User: The target is the Rho termination factor-like N-terminal domain-containing protein from Clostridiaceae.

Target sequence: MICPNCNKEFSPKVFQLHLQRCKKQEDKKEENVELARLKVDQLKEMAKEKGIEGYSNMKKNELVEALEGDV

Starting nanobody, numbered sequentially along the chain: QVKLQQSGGGLVQPGGSLRLSCAASESLSFTIEMGWYRQAPGNQRELVATIRLGYEIRYADSVKGRFTISRDNAKNTVYLQMNNLEPGDTAVYYCNLRRFGRHHRRENYWGQGTQVTVSS

Predicted structure:
């Protein structure tokens, strides 16, 4: 069964127990890994929507660092 | 809250084609993963096709070579082109969006579901 909160698959026996423990929030460490795997174009669009100045001239690592503080 | 509006689907004969659409009410710029799952009566919901991080495409083995997922960022929409449909493809198809939220949160949204029926 696929959890609607985290999209992980579980057996029917475990699924209800997982639902009780599964939060819609995810841990900060996992979020940072996924940010670094985005392409620069997407990172720039995210920075634009957050109102981060100078985003168009930032390198990828600068974009990730700036977005980690907001997201 | 992001709202996912699904369209497409319906009844089609074996060998036929359908295109599913899922339009998000907000920009896809914060997207981690977006795509399609399906559920037939009495079965578990299963992955059909997803785009992760804007470039990692994944298909269920049962649909490879027949289904194509694509994304149009200007329209905030993901598509599933379904070709050479088989009776085993009969299910409710759900659009799913996982995205970055504020304050280090992840958000997970599901569309309302679209029935696809492949029957002679």

Reply: All structures and binding effects here are computed predictions, not measurements.

User: The first round is Ser29→Arg in the binder's CDR1. The serine lies against target Glu45 and hydrogen-bonds to Glu49 and, through backbone, to Gln42. What does this mutation do to binding?

Reply: It is predicted to impair binding, so the starting design remains the incumbent. The variant has no reliable pose. Arginine might seem to suit the nearby glutamates, but its length may outweigh any attraction.

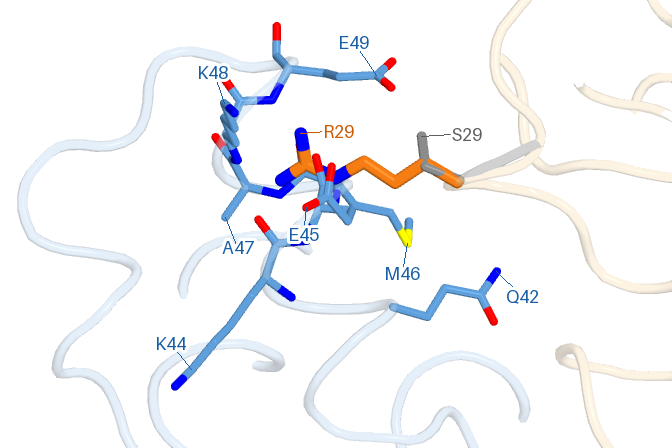
Ser29→Arg near target Gln42, Glu45 and Glu49, with the old side chain gray, the new one orange and target residues blue. The close-ups each come from a single predicted structure, whose polar contacts are dashed; some don't hold up in repeat predictions, and the text doesn't count them.

User: Next, Ser29→Val comes with Asn108→Tyr in CDR3, where the asparagine touches target Asn5 and hydrogen-bonds to the backbone of Pro4 and Asn5. Would I regret ordering this pair?

Reply: No, predicted binding improves, and the pair becomes the incumbent. The pose shifts. Val29 keeps the Gln42 bond and rests on target Glu45 and Met46, while Tyr108 makes no lasting contact. Binder residues 27 and 29 both lose their hydrogen bonds to Glu49. Nonpolar contact with methionine plausibly helps, but neither mutation can take sole credit.

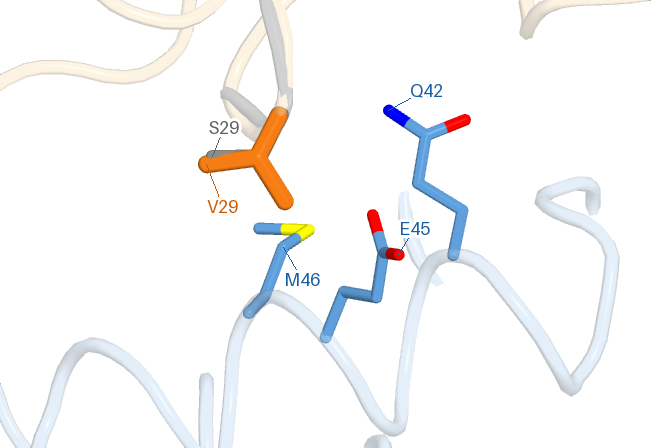
Ser29→Val with target Gln42, Glu45 and Met46.

User: Binder Ile32, in CDR1, leans on target Glu34. Does Ile32→Tyr bind better or worse than the incumbent?

Reply: Worse, by prediction, so isoleucine stays. No trustworthy pose emerges, and I can only infer that a large aromatic ring fits this spot poorly.

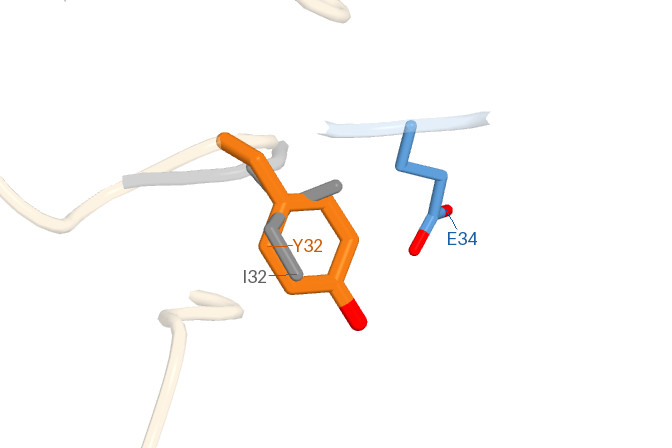
Ile32→Tyr beside target Glu34.

User: Now take Ile32→Val with Leu53→Ile. In CDR2, the leucine sits against target Glu34, Arg37 and Leu38. Is the binder improved?

Reply: It appears not; predicted binding worsens and both are dropped. The variant cannot be placed with confidence. Although conservative, these mutations shorten one side chain and move the branch point of the other. Either could loosen the fit around Glu34.

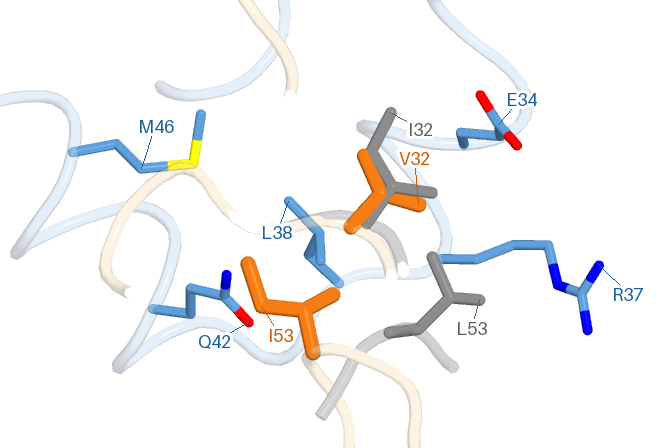
Leu53→Ile and Ile32→Val near target Glu34, Arg37 and Leu38.

User: Val29→Lys, at the Glu45 and Met46 contact, is paired with Phe100→Leu. That CDR3 phenylalanine nestles among target Glu34, Leu35, Leu38 and Met46. Does the pair hurt binding?

Reply: Yes, badly, according to the prediction, and neither is kept. There is no dependable pose to inspect. Leucine may underfill the hydrophobic patch, and lysine may share arginine's difficulty at position 29, but their effects cannot be separated.

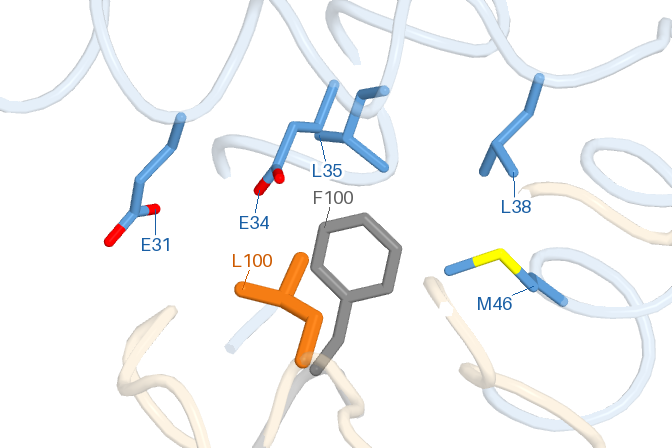
Phe100→Leu with target Glu31, Glu34, Leu35, Leu38 and Met46.

User: Binder Gly101, in CDR3, only grazes target Val71. Where does Gly101→Ser stand relative to the incumbent?

Reply: Far behind in predicted binding, with no settled pose, so glycine stays. Such a faint contact does not explain the drop. Glycine allows backbone angles that other residues resist, and the loop may need them to position its own Phe100.

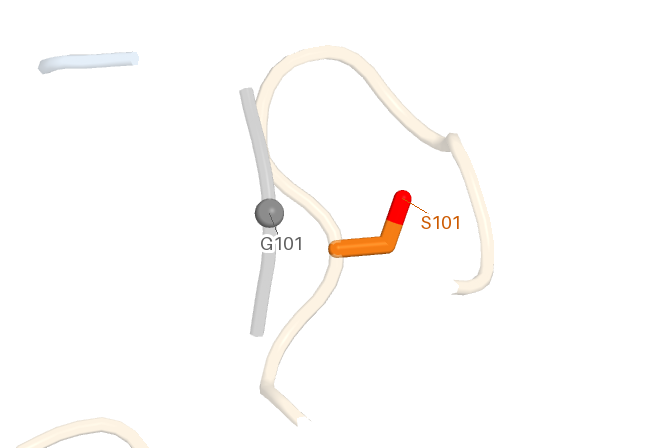
Gly101→Ser, with no target residue close enough to draw.

User: Arg52 in CDR2 forms a salt bridge with target Glu34 but also lies near the like-charged Arg37. Explain what Arg52→Asn does to binding.

Reply: It sharply impairs predicted binding and is discarded. The variant finds no convincing pose. Short, neutral asparagine would remove the repulsion along with the salt bridge, so arginine's reach or charge seems worth more than the repulsion costs.

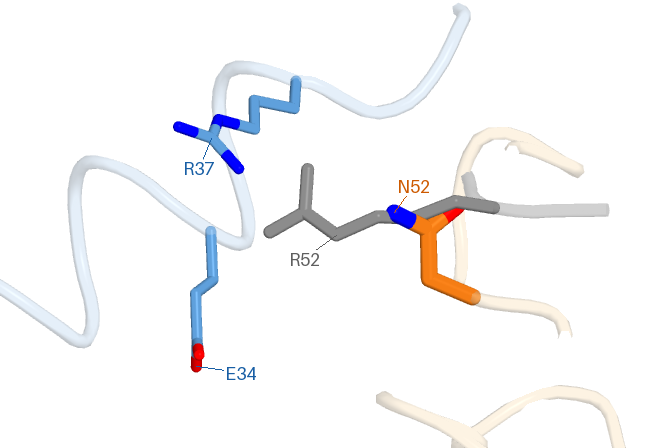
Arg52→Asn with target Glu34 and Arg37.

User: Phe30 in CDR1 lies across target Met46, Glu49 and Lys50. Is Phe30→Trp something I'd regret ordering?

Reply: No, it improves predicted binding and joins the incumbent. Trp30 keeps those contacts, reaches target Val71 and hydrogen-bonds to Glu49. The indole offers a broader face and an NH donor that phenylalanine lacks, which probably outweighs binder His104 losing its hold on target Glu68.

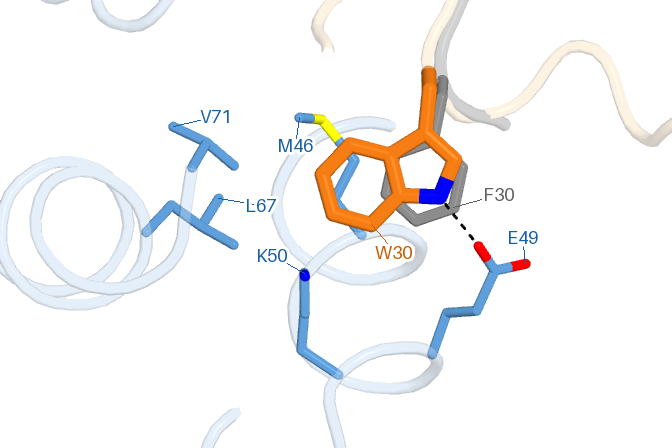
Phe30→Trp with target Met46, Glu49, Lys50, Leu67 and Val71.

User: Binder Val29 still touches target Glu45 and Met46 and bonds to Gln42. Tell me whether Val29→Leu leaves binding better or worse.

Reply: Worse, as modelled, so valine remains. Leucine keeps those contacts and extends to target Glu49, but binder Thr31 loses its backbone hydrogen bond with Gln42, and binder Tyr55 comes away from target Lys39. The longer side chain may gain locally while nudging its neighbors out of place.

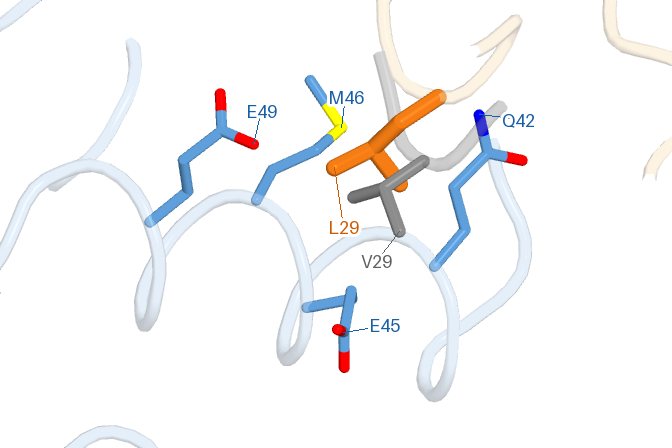
Val29→Leu with target Gln42, Glu45, Met46 and Glu49.

User: Glu56 in CDR2 makes a salt bridge with target Arg37. Is the binder improved by Glu56→Trp?

Reply: It appears not; computed binding is much worse, and glutamate stays. No clear pose results. Tryptophan can stack against arginine in principle, but here it seems a poor substitute for an opposite charge.

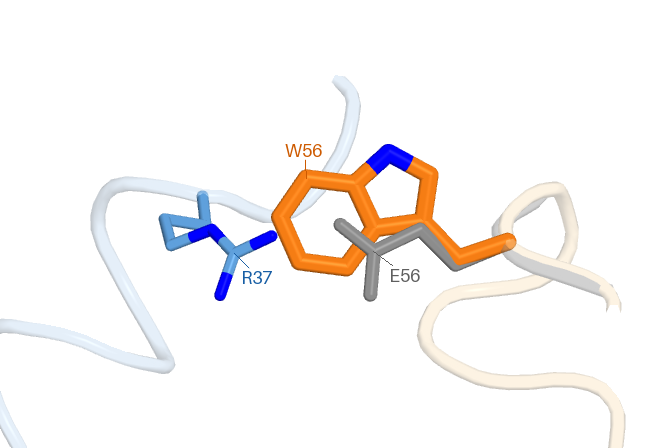
Glu56→Trp beside target Arg37.

User: In the incumbent, binder Leu53 touches target Arg37 and Leu38. Does Leu53→Tyr hurt binding?

Reply: No, it is predicted to help, and it is carried forward. Tyr53 spans target Glu34 as well as Arg37 and Leu38, and binder His104 gains contact with target Asp27. A flat ring with a polar tip probably suits this mixed surface, covering both the leucine and the carbon stems of the charged residues.

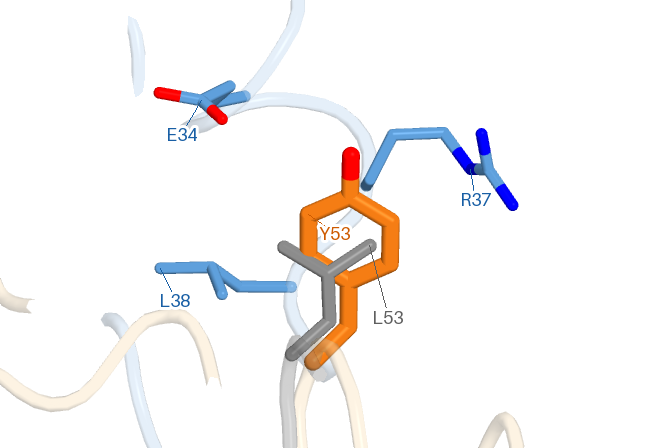
Leu53→Tyr with target Glu34, Arg37 and Leu38.

User: Binder Val29 now rests on target Glu45, Met46 and Glu49. Where does Val29→Arg stand against the incumbent?

Reply: Far behind, in the prediction, so it is dropped. Arg29 retains the Gln42 bond and the Glu45 contact, but loses Met46 and Glu49 and forms no salt bridge. A new hydrogen bond from binder Tyr53 to target Glu34 does not compensate. Despite the surrounding acids, this site seems to favor compact packing over positive charge.

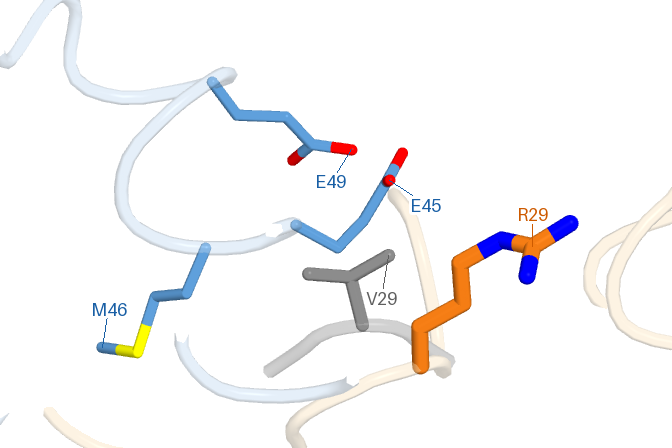
Val29→Arg with target Glu45, Met46 and Glu49.

User: Ile32→Lys, at the target Glu34 contact, comes with His104→Ile. That CDR3 histidine hydrogen-bonds to target Lys23 and Glu31 and lies against Lys23, Asp27 and Val71. What does the pair do to binding?

Reply: It greatly impairs predicted binding, and the incumbent stands. Lys32 forms salt bridges with target Glu31 and Glu34, and binder Tyr53 bonds to Glu34, but binder Arg98 and Arg106 lose their bridges to that same glutamate. Ile104 has no stable contact. Lysine may simply displace existing partners while isoleucine forfeits the histidine's hydrogen bonds, though the share of each is unknown.

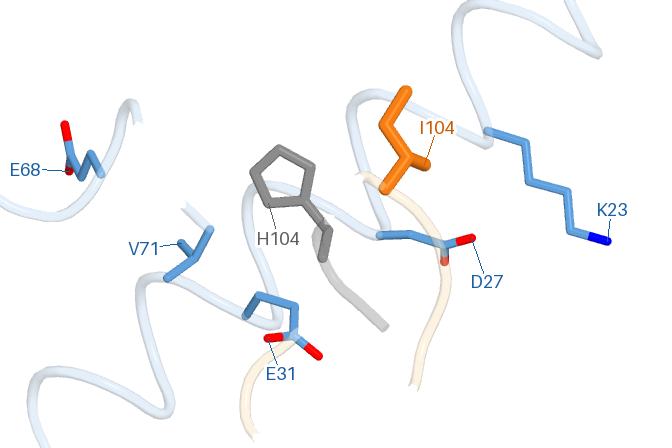
His104→Ile with target Lys23, Asp27, Glu31, Glu68 and Val71.

User: Ser27 in CDR1 just brushes target Glu49. Would I regret ordering Ser27→Gly?

Reply: Not really; expected binding is about the same, and the incumbent keeps serine. Gly27 makes no persistent contact. Binder His104 leaves target Asp27, while binder Arg52 is no longer close to target Arg37. The serine side chain seems to contribute little in this pose.

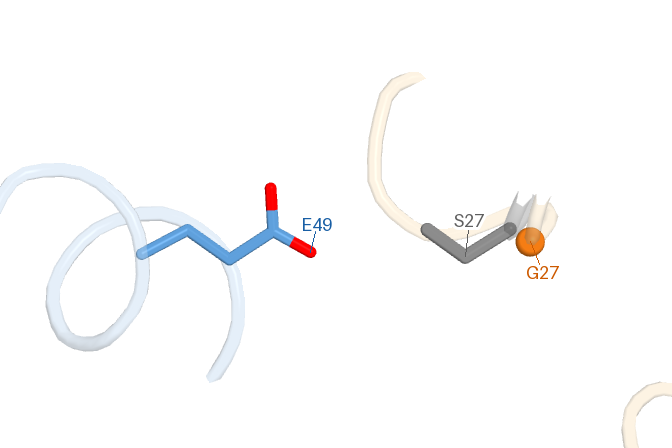
Ser27→Gly near target Glu49.

User: Consider Leu28→Phe with Gly101→Asp. The CDR1 leucine hardly reaches target Gln42, and the glycine now has no regular target contact. Does this bind better or worse than the incumbent?

Reply: Worse, by prediction, and neither is adopted. Phe28 still only skims Gln42, and Asp101 finds no partner. Binder Phe100 loses target Leu38, and binder His104 loses target Asp27. Those CDR3 losses fit the idea that Gly101 shapes the loop, although Phe28 could also contribute.

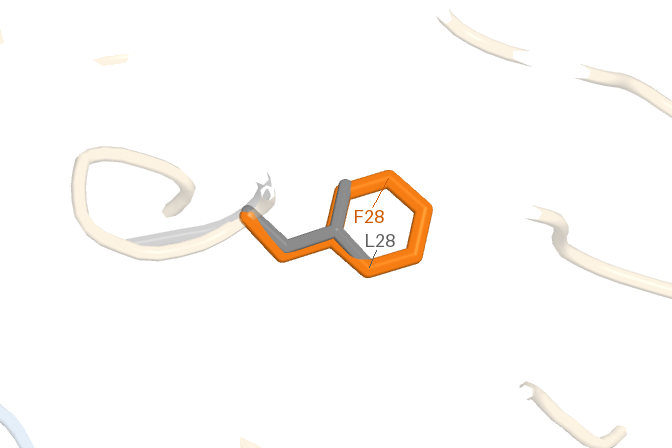
Leu28→Phe, with no target residue close enough to draw.

User: Val29→Ser and Tyr53→Leu restore two starting residues. The valine covers target Glu45, Met46 and Glu49, and the tyrosine covers Glu34, Arg37 and Leu38. Is the binder improved?

Reply: It appears not; predicted binding falls steeply, so the incumbent is retained. Binder Ser29 and Ser27 regain hydrogen bonds to target Glu49, but Ser29 gives up Met46 and Leu53 gives up Glu34. Binder Arg102 also comes near the like-charged target Lys50. The recovered hydrogen bonds apparently cannot offset these changes, though only the tyrosine's advantage has been isolated.

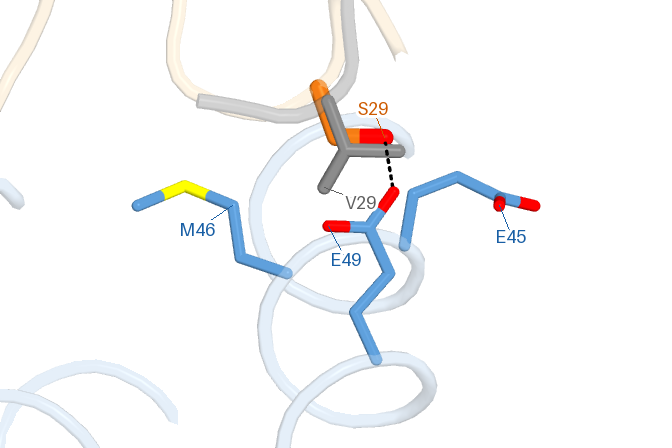
Val29→Ser with target Glu45, Met46 and Glu49.

User: Which design is best overall?

Reply: The one carrying Ser29→Val, Phe30→Trp, Leu53→Tyr and Asn108→Tyr. Its predicted binding is far better than the start's, with moderate confidence in the modelled interface.

Final sequence: QVKLQQSGGGLVQPGGSLRLSCAASESLVWTIEMGWYRQAPGNQRELVATIRYGYEIRYADSVKGRFTISRDNAKNTVYLQMNNLEPGDTAVYYCNLRRFGRHHRREYYWGQGTQVTVSS

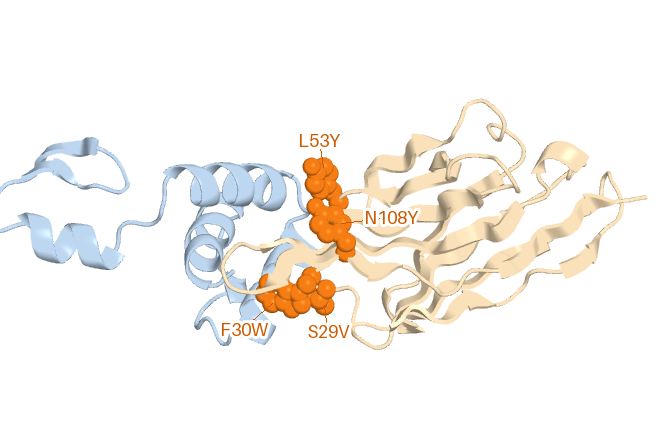
The final complex, with the target pale blue, the binder pale orange and side chains that differ from the start as orange spheres.

User: What does this target want from a binder?

Reply: The predictions favor aromatic coverage of its helices, supported by specific polar contacts. Binder Trp30 covers target Met46, Glu49 and Lys50 and hydrogen-bonds to Glu49. Binder Tyr53 covers Glu34, Arg37 and Leu38, and binder Phe100 sits on Leu35, Leu38 and Met46. Position 29 does best with compact, nonpolar valine, and position 32 with isoleucine.

Around that core, the predictions support keeping binder Glu56 opposite target Arg37, and binder Arg98 and Arg106 opposite Glu34. Binder Arg52 also seems worth keeping, although its salt bridge is absent from the final model. Binder Thr31 and Tyr55 supply hydrogen bonds to target Gln42 and Arg37, and His104 to Lys23 and Glu31. Like Phe100, His104 is changed only in a pair, so its importance is less certain, and Tyr108 has no demonstrated benefit of its own.

The predictions discourage long side chains at binder position 29, a bulky ring at 32 and replacing Gly101. They also warn against adding positive charge merely because target glutamates are nearby.